Q: What is the target, and where does the binder sit?

A: It is a SWIM-type domain-containing protein from an unclassified Caudoviricetes virus, possibly just one domain of it. An 83-residue minibinder lies against several of its strands and neighbouring loops. All structures and outcomes here are computed, not measured, and real binding may differ.

Q: The target sequence is MADKTPKIQATLFELTKGKDVLGHATGDKRKVSIVDMTPVINNKTLSVKALAQSTKLYSLTMTIFDVQYSDMQSAEFPLTVSLGDGEYKFAKQIDMRKARAQVRCTCDDFYYTWGYWNKENKTLSGPPMKPYVRKTTNYPERNKEHAPGMCKHLMTLTGRLVQMKILK

The starting binder is GEPISLERVARSDRYARRQARRIARVFGLSEREAYNTLLAVREAARLPARDIVPFELGGGPWPLTARQVLGMARRIFERVARA

Folding the sequences together gives this model.
Amino acid sequence: MADKTPKIQATLFELTKGKDVLGHATGDKRKVSIVDMTPVINNKTLSVKALAQSTKLYSLTMTIFDVQYSDMQSAEFPLTVSLGDGEYKFAKQIDMRKARAQVRCTCDDFYYTWGYWNKENKTLSGPPMKPYVRKTTNYPERNKEHAPGMCKHLMTLTGRLVQMKILK
Amino acid sequence: GEPISLERVARSDRYARRQARRIARVFGLSEREAYNTLLAVREAARLPARDIVPFELGGGPWPLTARQVLGMARRIFERVARA
């Protein structure tokens, strides 16, 4: 079967913009917490659906490609991680500098700053998003670099996955 | 606060609506969104574990298997009880 992986133009590390995701995941930092995570794993991807709380509850999706896992412990899959209601066996931690991802958050920052530019770089999970059209020019343009990226909720999720030893 | 009973959510609409108000306050949701989440939980309790339960949560679509919905519900209920 032909490779169905999208032509994703950025790694997960590039979406972090090189920022320290572990520092971002320090509990109540700026009032963001990960309330719940629900994984969907197949033999080549890890898709995490998460709920993040700040001023209100937002839903997140992060799909990470090029994941190697097994249902059974073996020498080839020595890393055991608890995720959602199950345990999963991985060959190794997922290296953010190599793994490509697609992301989405329902928050306003994602909508105004990142959504369209993730769409343009094939790093957007779910349906395409239109560019935000500014109603005024009284404030600096968000994301003048037109770069893909992540809101604070997605940055917190990334840091949480590093804490759990799923990512490195 | 008082723990939310999954059994009572399943059998009593009055109880479910009361718990939806608690959930809405804790998470900053509309009561409608919180109530629709409890309807999804009620449906999940009746379905085979692998069946998909489509619903919206946190401002977007959130389709999960029935097992996943029930797991999520227990974690949310615990957080509401501790609020």

Each variant is compared with the parent, the best design so far. How would you rate G to Y at binder position 59, with G to K at 71, for affinity?

A: Strongly negative, by prediction. The binder's loop residue G59 only grazes target T106, and its helical G71 only grazes target D85. With both enlarged, the variant finds no reliable placement. Crowding is plausible, but either mutation could be responsible.

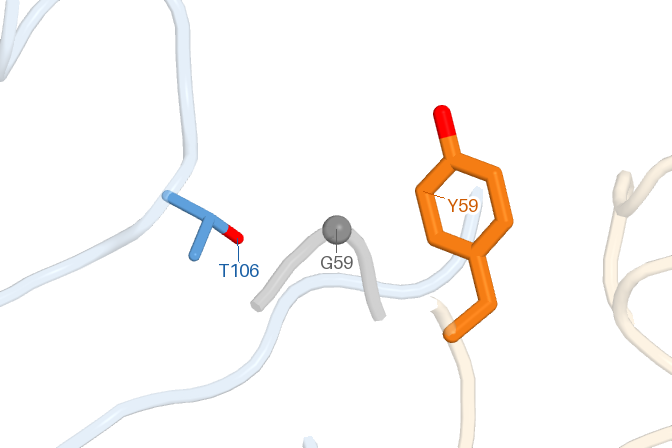
G to Y at position 59 near target T106, overlaid on the parent's pose, with the old side chain gray, the new one orange and target residues blue. The close-ups each come from a single predicted structure, whose polar contacts are dashed; the text goes by what most predictions agree on, which may be fewer bonds.

Q: How would you characterise binding with G to A at position 59 alone?

A: Severely impaired, the prediction says. The faint contact with target T106 gives way to no dependable pose at all. Since even a methyl group is too much, this loop may need a backbone shape that glycine adopts most easily.

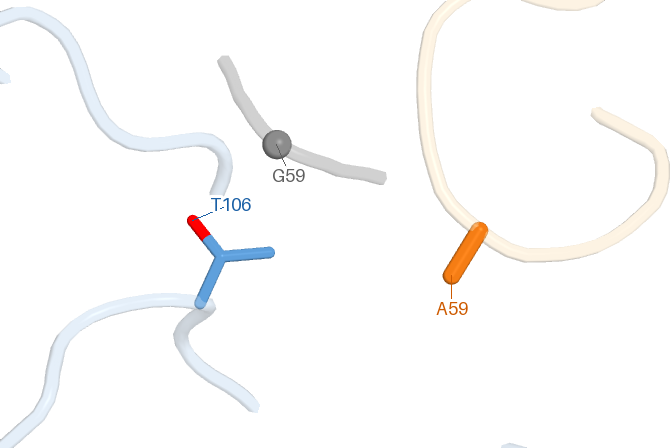
G to A at position 59 beside target T106, overlaid on the parent's pose.

Q: Which way does binding move with G to Y at position 28 and M to N at 72?

A: Far downward, as modelled. Binder G28, in a loop, just brushes target K56, while the helical M72 rests against target D36 and L51. The variant has no convincing pose. A short, polar asparagine may cover L51 poorly, or tyrosine may strain the loop.

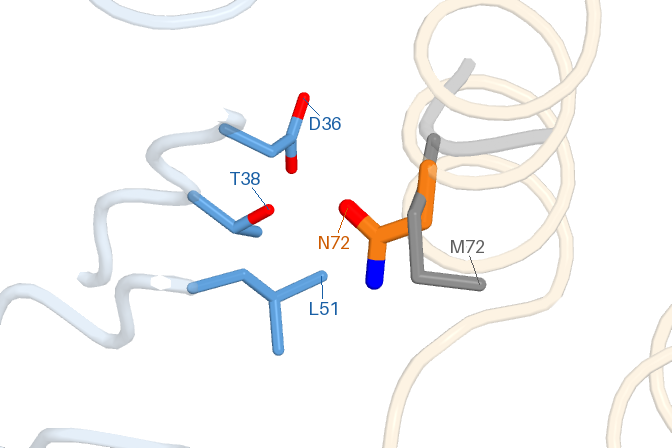
M to N at position 72 with target D36, T38 and L51, overlaid on the parent's pose.

Q: Does F to M at position 27 make a weaker or stronger partner?

A: Weaker, it appears from the prediction. Methionine keeps this helical position's packing against target V35 and L57 and adds a backbone hydrogen bond with that L57. Binder V26 and R79 gain hydrogen bonds to target Q53, while binder W62 leaves target S59. These contacts do not readily explain the decline.

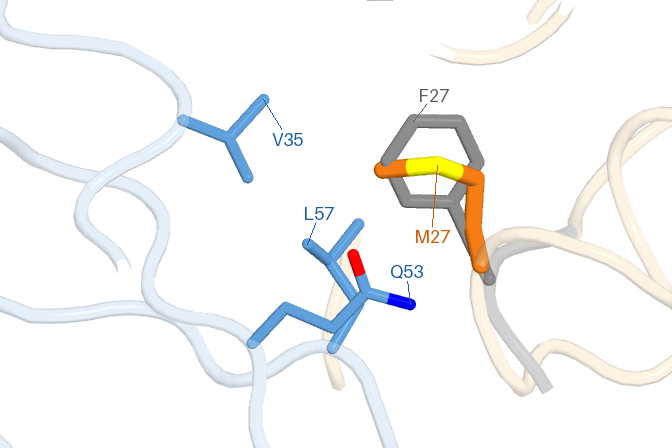
F to M at position 27 with target V35, Q53 and L57.

Q: How do you rate L to I at position 57 with G to A at 58?

A: Positive for predicted affinity, and this becomes the parent. On the binder's first strand, I57 still meets target L51 and L57. In the following loop, A58 adds packing against target L57 and Y58 and keeps the backbone hydrogen bond to T106. Both positions lose backbone hydrogen bonds to target S59, while binder V26 gains one to Q53. Isoleucine suits strands and alanine adds nonpolar surface, so either could help.

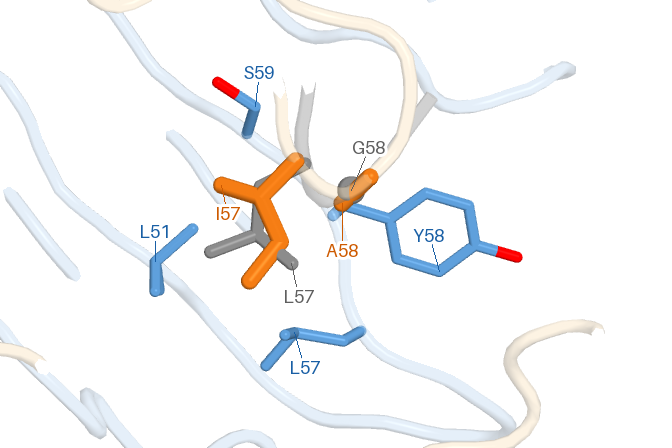
L to I at position 57 and G to A at 58, with target L51, L57, Y58 and S59.

Q: What is the outcome of G to P at position 60 with R to M at 75?

A: Badly impaired binding is expected. Binder G60, on the second strand, lies lightly against target S59 and T106. The helical R75 forms salt bridges with target D36 and D85. No trustworthy pose remains. Methionine removes the charge and proline restricts the backbone, and their effects cannot be separated here.

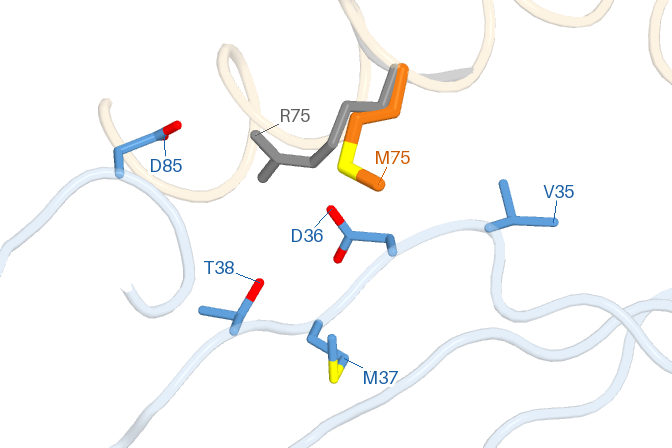
R to M at position 75 near target V35, D36, T38 and D85, overlaid on the parent's pose.

Q: Where does binding go with R to F at position 75 alone?

A: Steeply downward in the prediction. Arginine lies against target D36 and pairs with both D36 and D85, whereas phenylalanine leaves the binder without a settled position. This acidic patch probably favors a positive partner over a hydrophobic one.

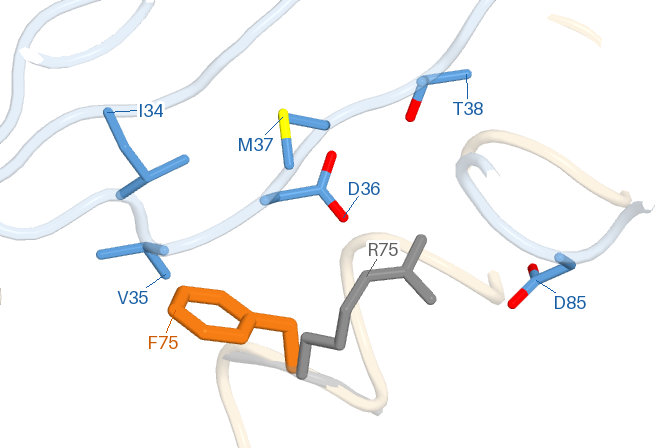
R to F at position 75 near target V35, D36, T38 and D85, overlaid on the parent's pose.

Q: Is the variant with F to T at position 27 and A to T at 58 weaker or stronger?

A: Much weaker, as computed. Binder T27 keeps its backbone hydrogen bonds and its contact with target L57, but no longer reaches V35. Binder T58 trades packing on target L57 and Y58, and the bond to T106, for hydrogen bonds to S59. Binder I57 also leaves target L57. New polar contacts, including binder E33 with target K56, apparently cannot repay the lost packing.

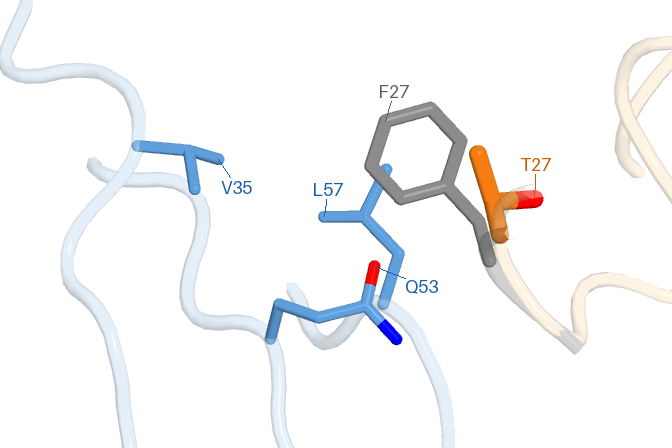
F to T at position 27 with target V35, Q53 and L57.

Q: Is P to I at position 54 positive, negative or null?

A: Positive, the prediction suggests, and it is carried forward. Neither residue at this strand position touches the target steadily. Elsewhere, binder F27 gains a hydrogen bond to target Q53, W62 gains one to T61, and M72 reaches T38. Binder V26 loses its bond to target Q53, and R74 its salt bridge with D85. Replacing proline may help indirectly by making the strand more regular.

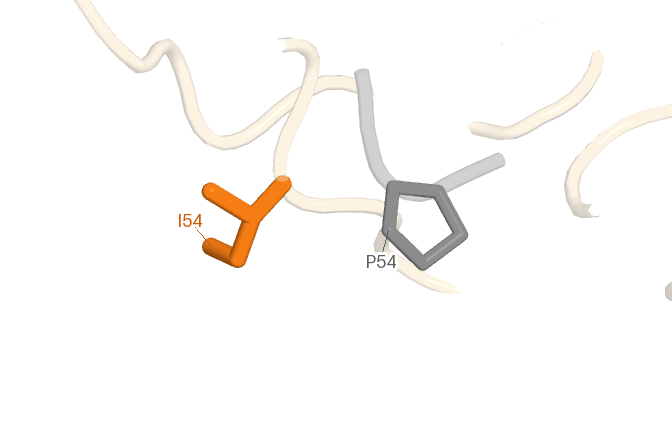
P to I at position 54, with no target residue close enough to draw.

Q: How would you describe binding with E to Q at position 33 and A to S at 40?

A: Improved, as modelled, so both join the parent. They sit on the binder's third helix. Q33 gives up a salt bridge with target K56, and position 40 has no steady target contact before or after. Binder L64 now packs against target T38 and Q68 hydrogen-bonds to it, while binder F27 leaves target V35 and R75 leaves T38 and G84. A subtle reseating is possible, but the cause is unclear.

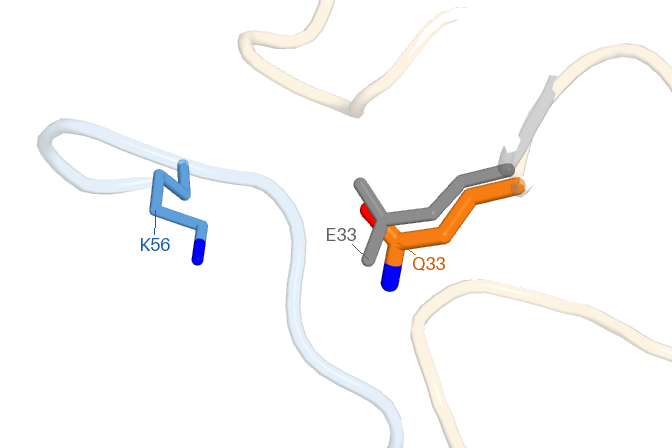
E to Q at position 33 with target K56.

Q: Which direction does binding take with F to V at position 27 and I to F at 57?

A: Sharply downward, by prediction. In the parent, binder F27 covers target L57, and binder I57 lies against target L51 with a backbone hydrogen bond to S59. The variant cannot be placed with any certainty. Valine may be too short, phenylalanine too bulky, or both.

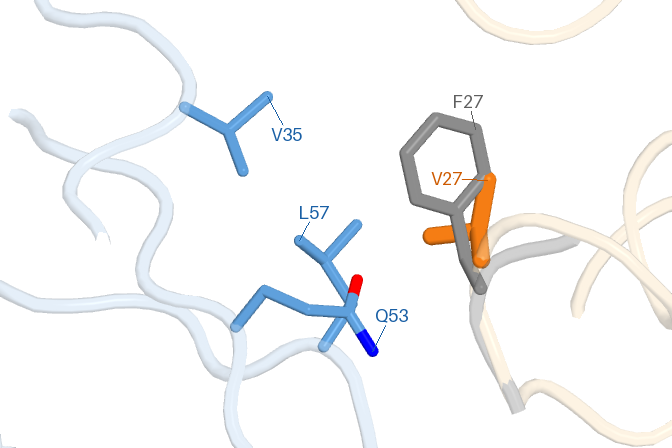
F to V at position 27 near target V35, Q53 and L57, overlaid on the parent's pose.

Q: Does Q to E at position 68 give a weaker or stronger partner?

A: A far weaker one is predicted. From the binder's last helix, Q68 hydrogen-bonds to target T38 and the backbone of P39. With glutamate, the binder takes a different pose, forming a salt bridge with target K17. Glutamine can donate a hydrogen bond to a backbone carbonyl and charged glutamate cannot, which may explain the shift.

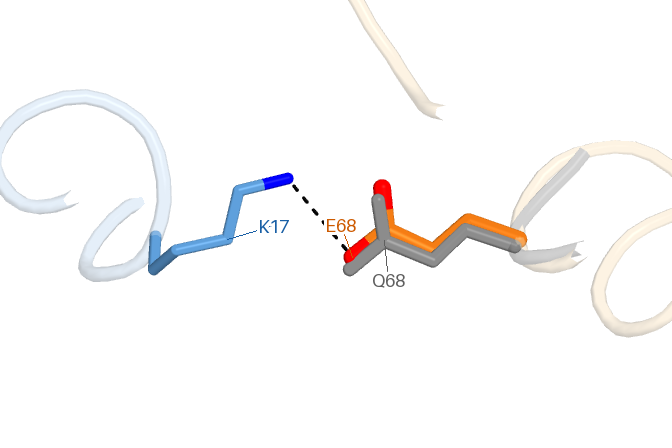
Q to E at position 68 with target K17, the parent overlaid on the new pose.

Q: How would you rate Q back to E at position 33?

A: Null for predicted affinity, most likely, so Q33 stays. Glutamine has no steady target contact, and glutamate restores the salt bridge with target K56 to no clear benefit. This suggests that the earlier gain came mainly from S40.

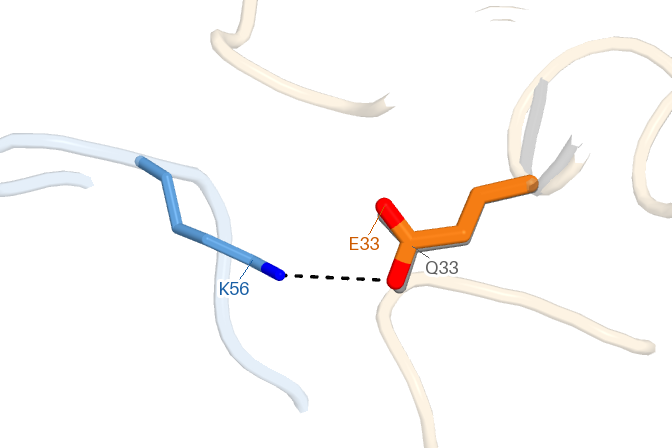
Q to E at position 33 with target K56.

Q: What happens to binding with L to A at position 29 and I to M at 76?

A: It is heavily impaired in the prediction. The binder's loop residue L29 contacts target L57, and its helical I76 contacts target L51. Neither replacement keeps a steady contact. Binder Q68 and R79 also lose hydrogen bonds to target T38 and V35. Uncovering the target's leucines is a plausible cause, though each mutation's share is unknown.

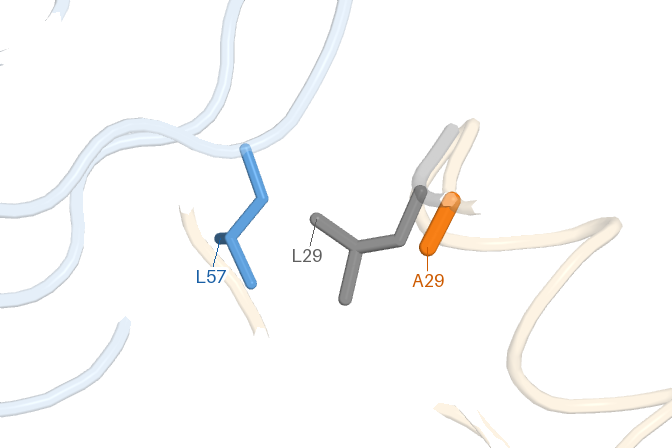
L to A at position 29 with target L57.

Q: Which way does binding move with F to L at position 27 and W to F at 62?

A: It is expected to stay about flat, and the parent is retained. Binder L27 reproduces phenylalanine's contacts with target Q53 and L57. On the second strand, F62 covers target K49, A50, L51 and S59 as tryptophan does, and adds L60. Some contacts with target T38 and V35 lapse elsewhere, but these hydrophobic substitutes seem adequate together.

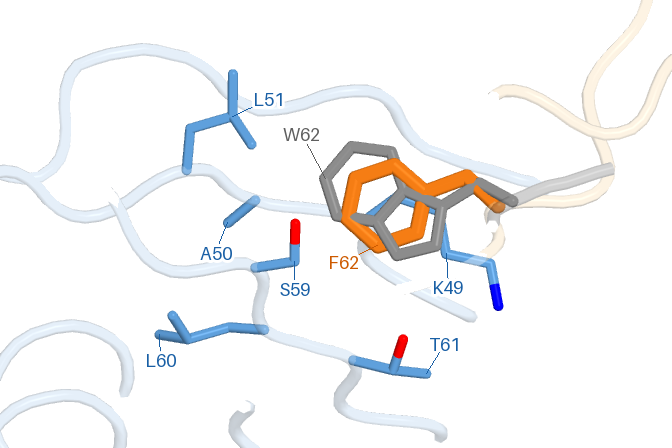
W to F at position 62 with target K49, A50, L51, S59, L60 and T61.

Q: Is the variant with R to V at position 79 weaker or stronger?

A: Apparently neither, as computed, so R79 stays. On the last helix, arginine packs against target V35 and hydrogen-bonds to its backbone, while valine hardly reaches it. Binder R75 takes over both contacts, perhaps compensating, though it loses its salt bridge with target D36.

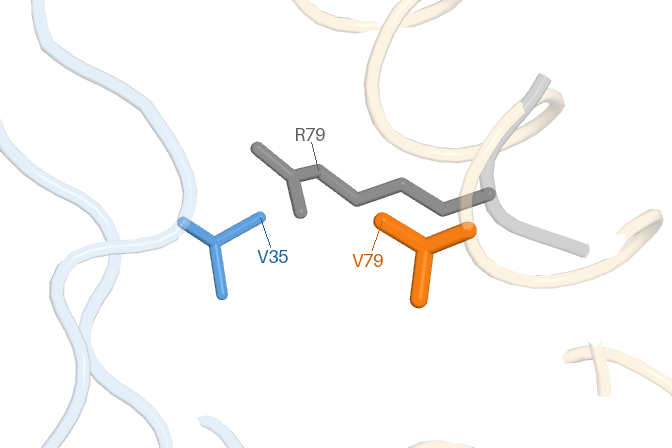
R to V at position 79 with target V35.

Q: Which design is best overall?

A: The one with P to I at position 54, L to I at 57, G to A at 58, E to Q at 33 and A to S at 40. Its predicted binding is far better than the start's, with a confidently modelled interface.

Its sequence is GEPISLERVARSDRYARRQARRIARVFGLSERQAYNTLLSVREAARLPARDIVIFEIAGGPWPLTARQVLGMARRIFERVARA

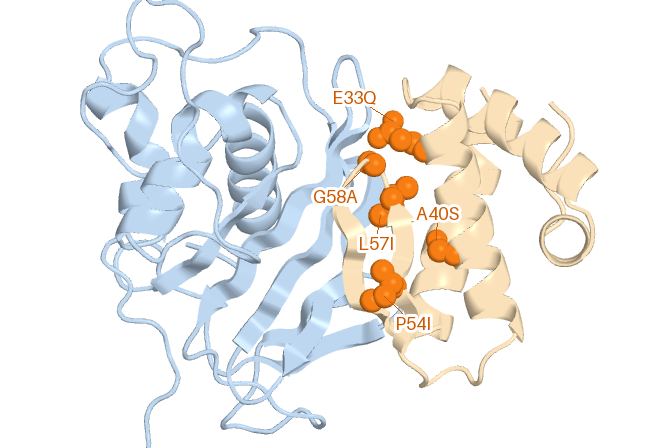
The final complex, with the target pale blue, the binder pale orange and side chains that differ from the start as orange spheres.

Q: What does this target want from a binder?

A: The predictions favor hydrophobic cover for two target leucines: binder F27, L29 and A58 against L57, and binder I57, W62, M72 and I76 against L51. Backbone hydrogen bonds from binder 27, 57 and 58 accompany that packing. They also favor arginine at binder 75 facing target D36 and D85, glutamine at 68 facing T38 and P39, and glycine at 59. Away from direct contact, isoleucine is preferred to proline at 54, and probably serine to alanine at 40.

Binder positions 33 and 79 look more forgiving, and leucine at 27 with phenylalanine at 62 is tolerated. The predictions argue against alanine at 59, phenylalanine at 75, glutamate at 68 and methionine at 27. Less certainly, since those mutations come in pairs, they discourage shrinking the hydrophobic side chains or making them polar.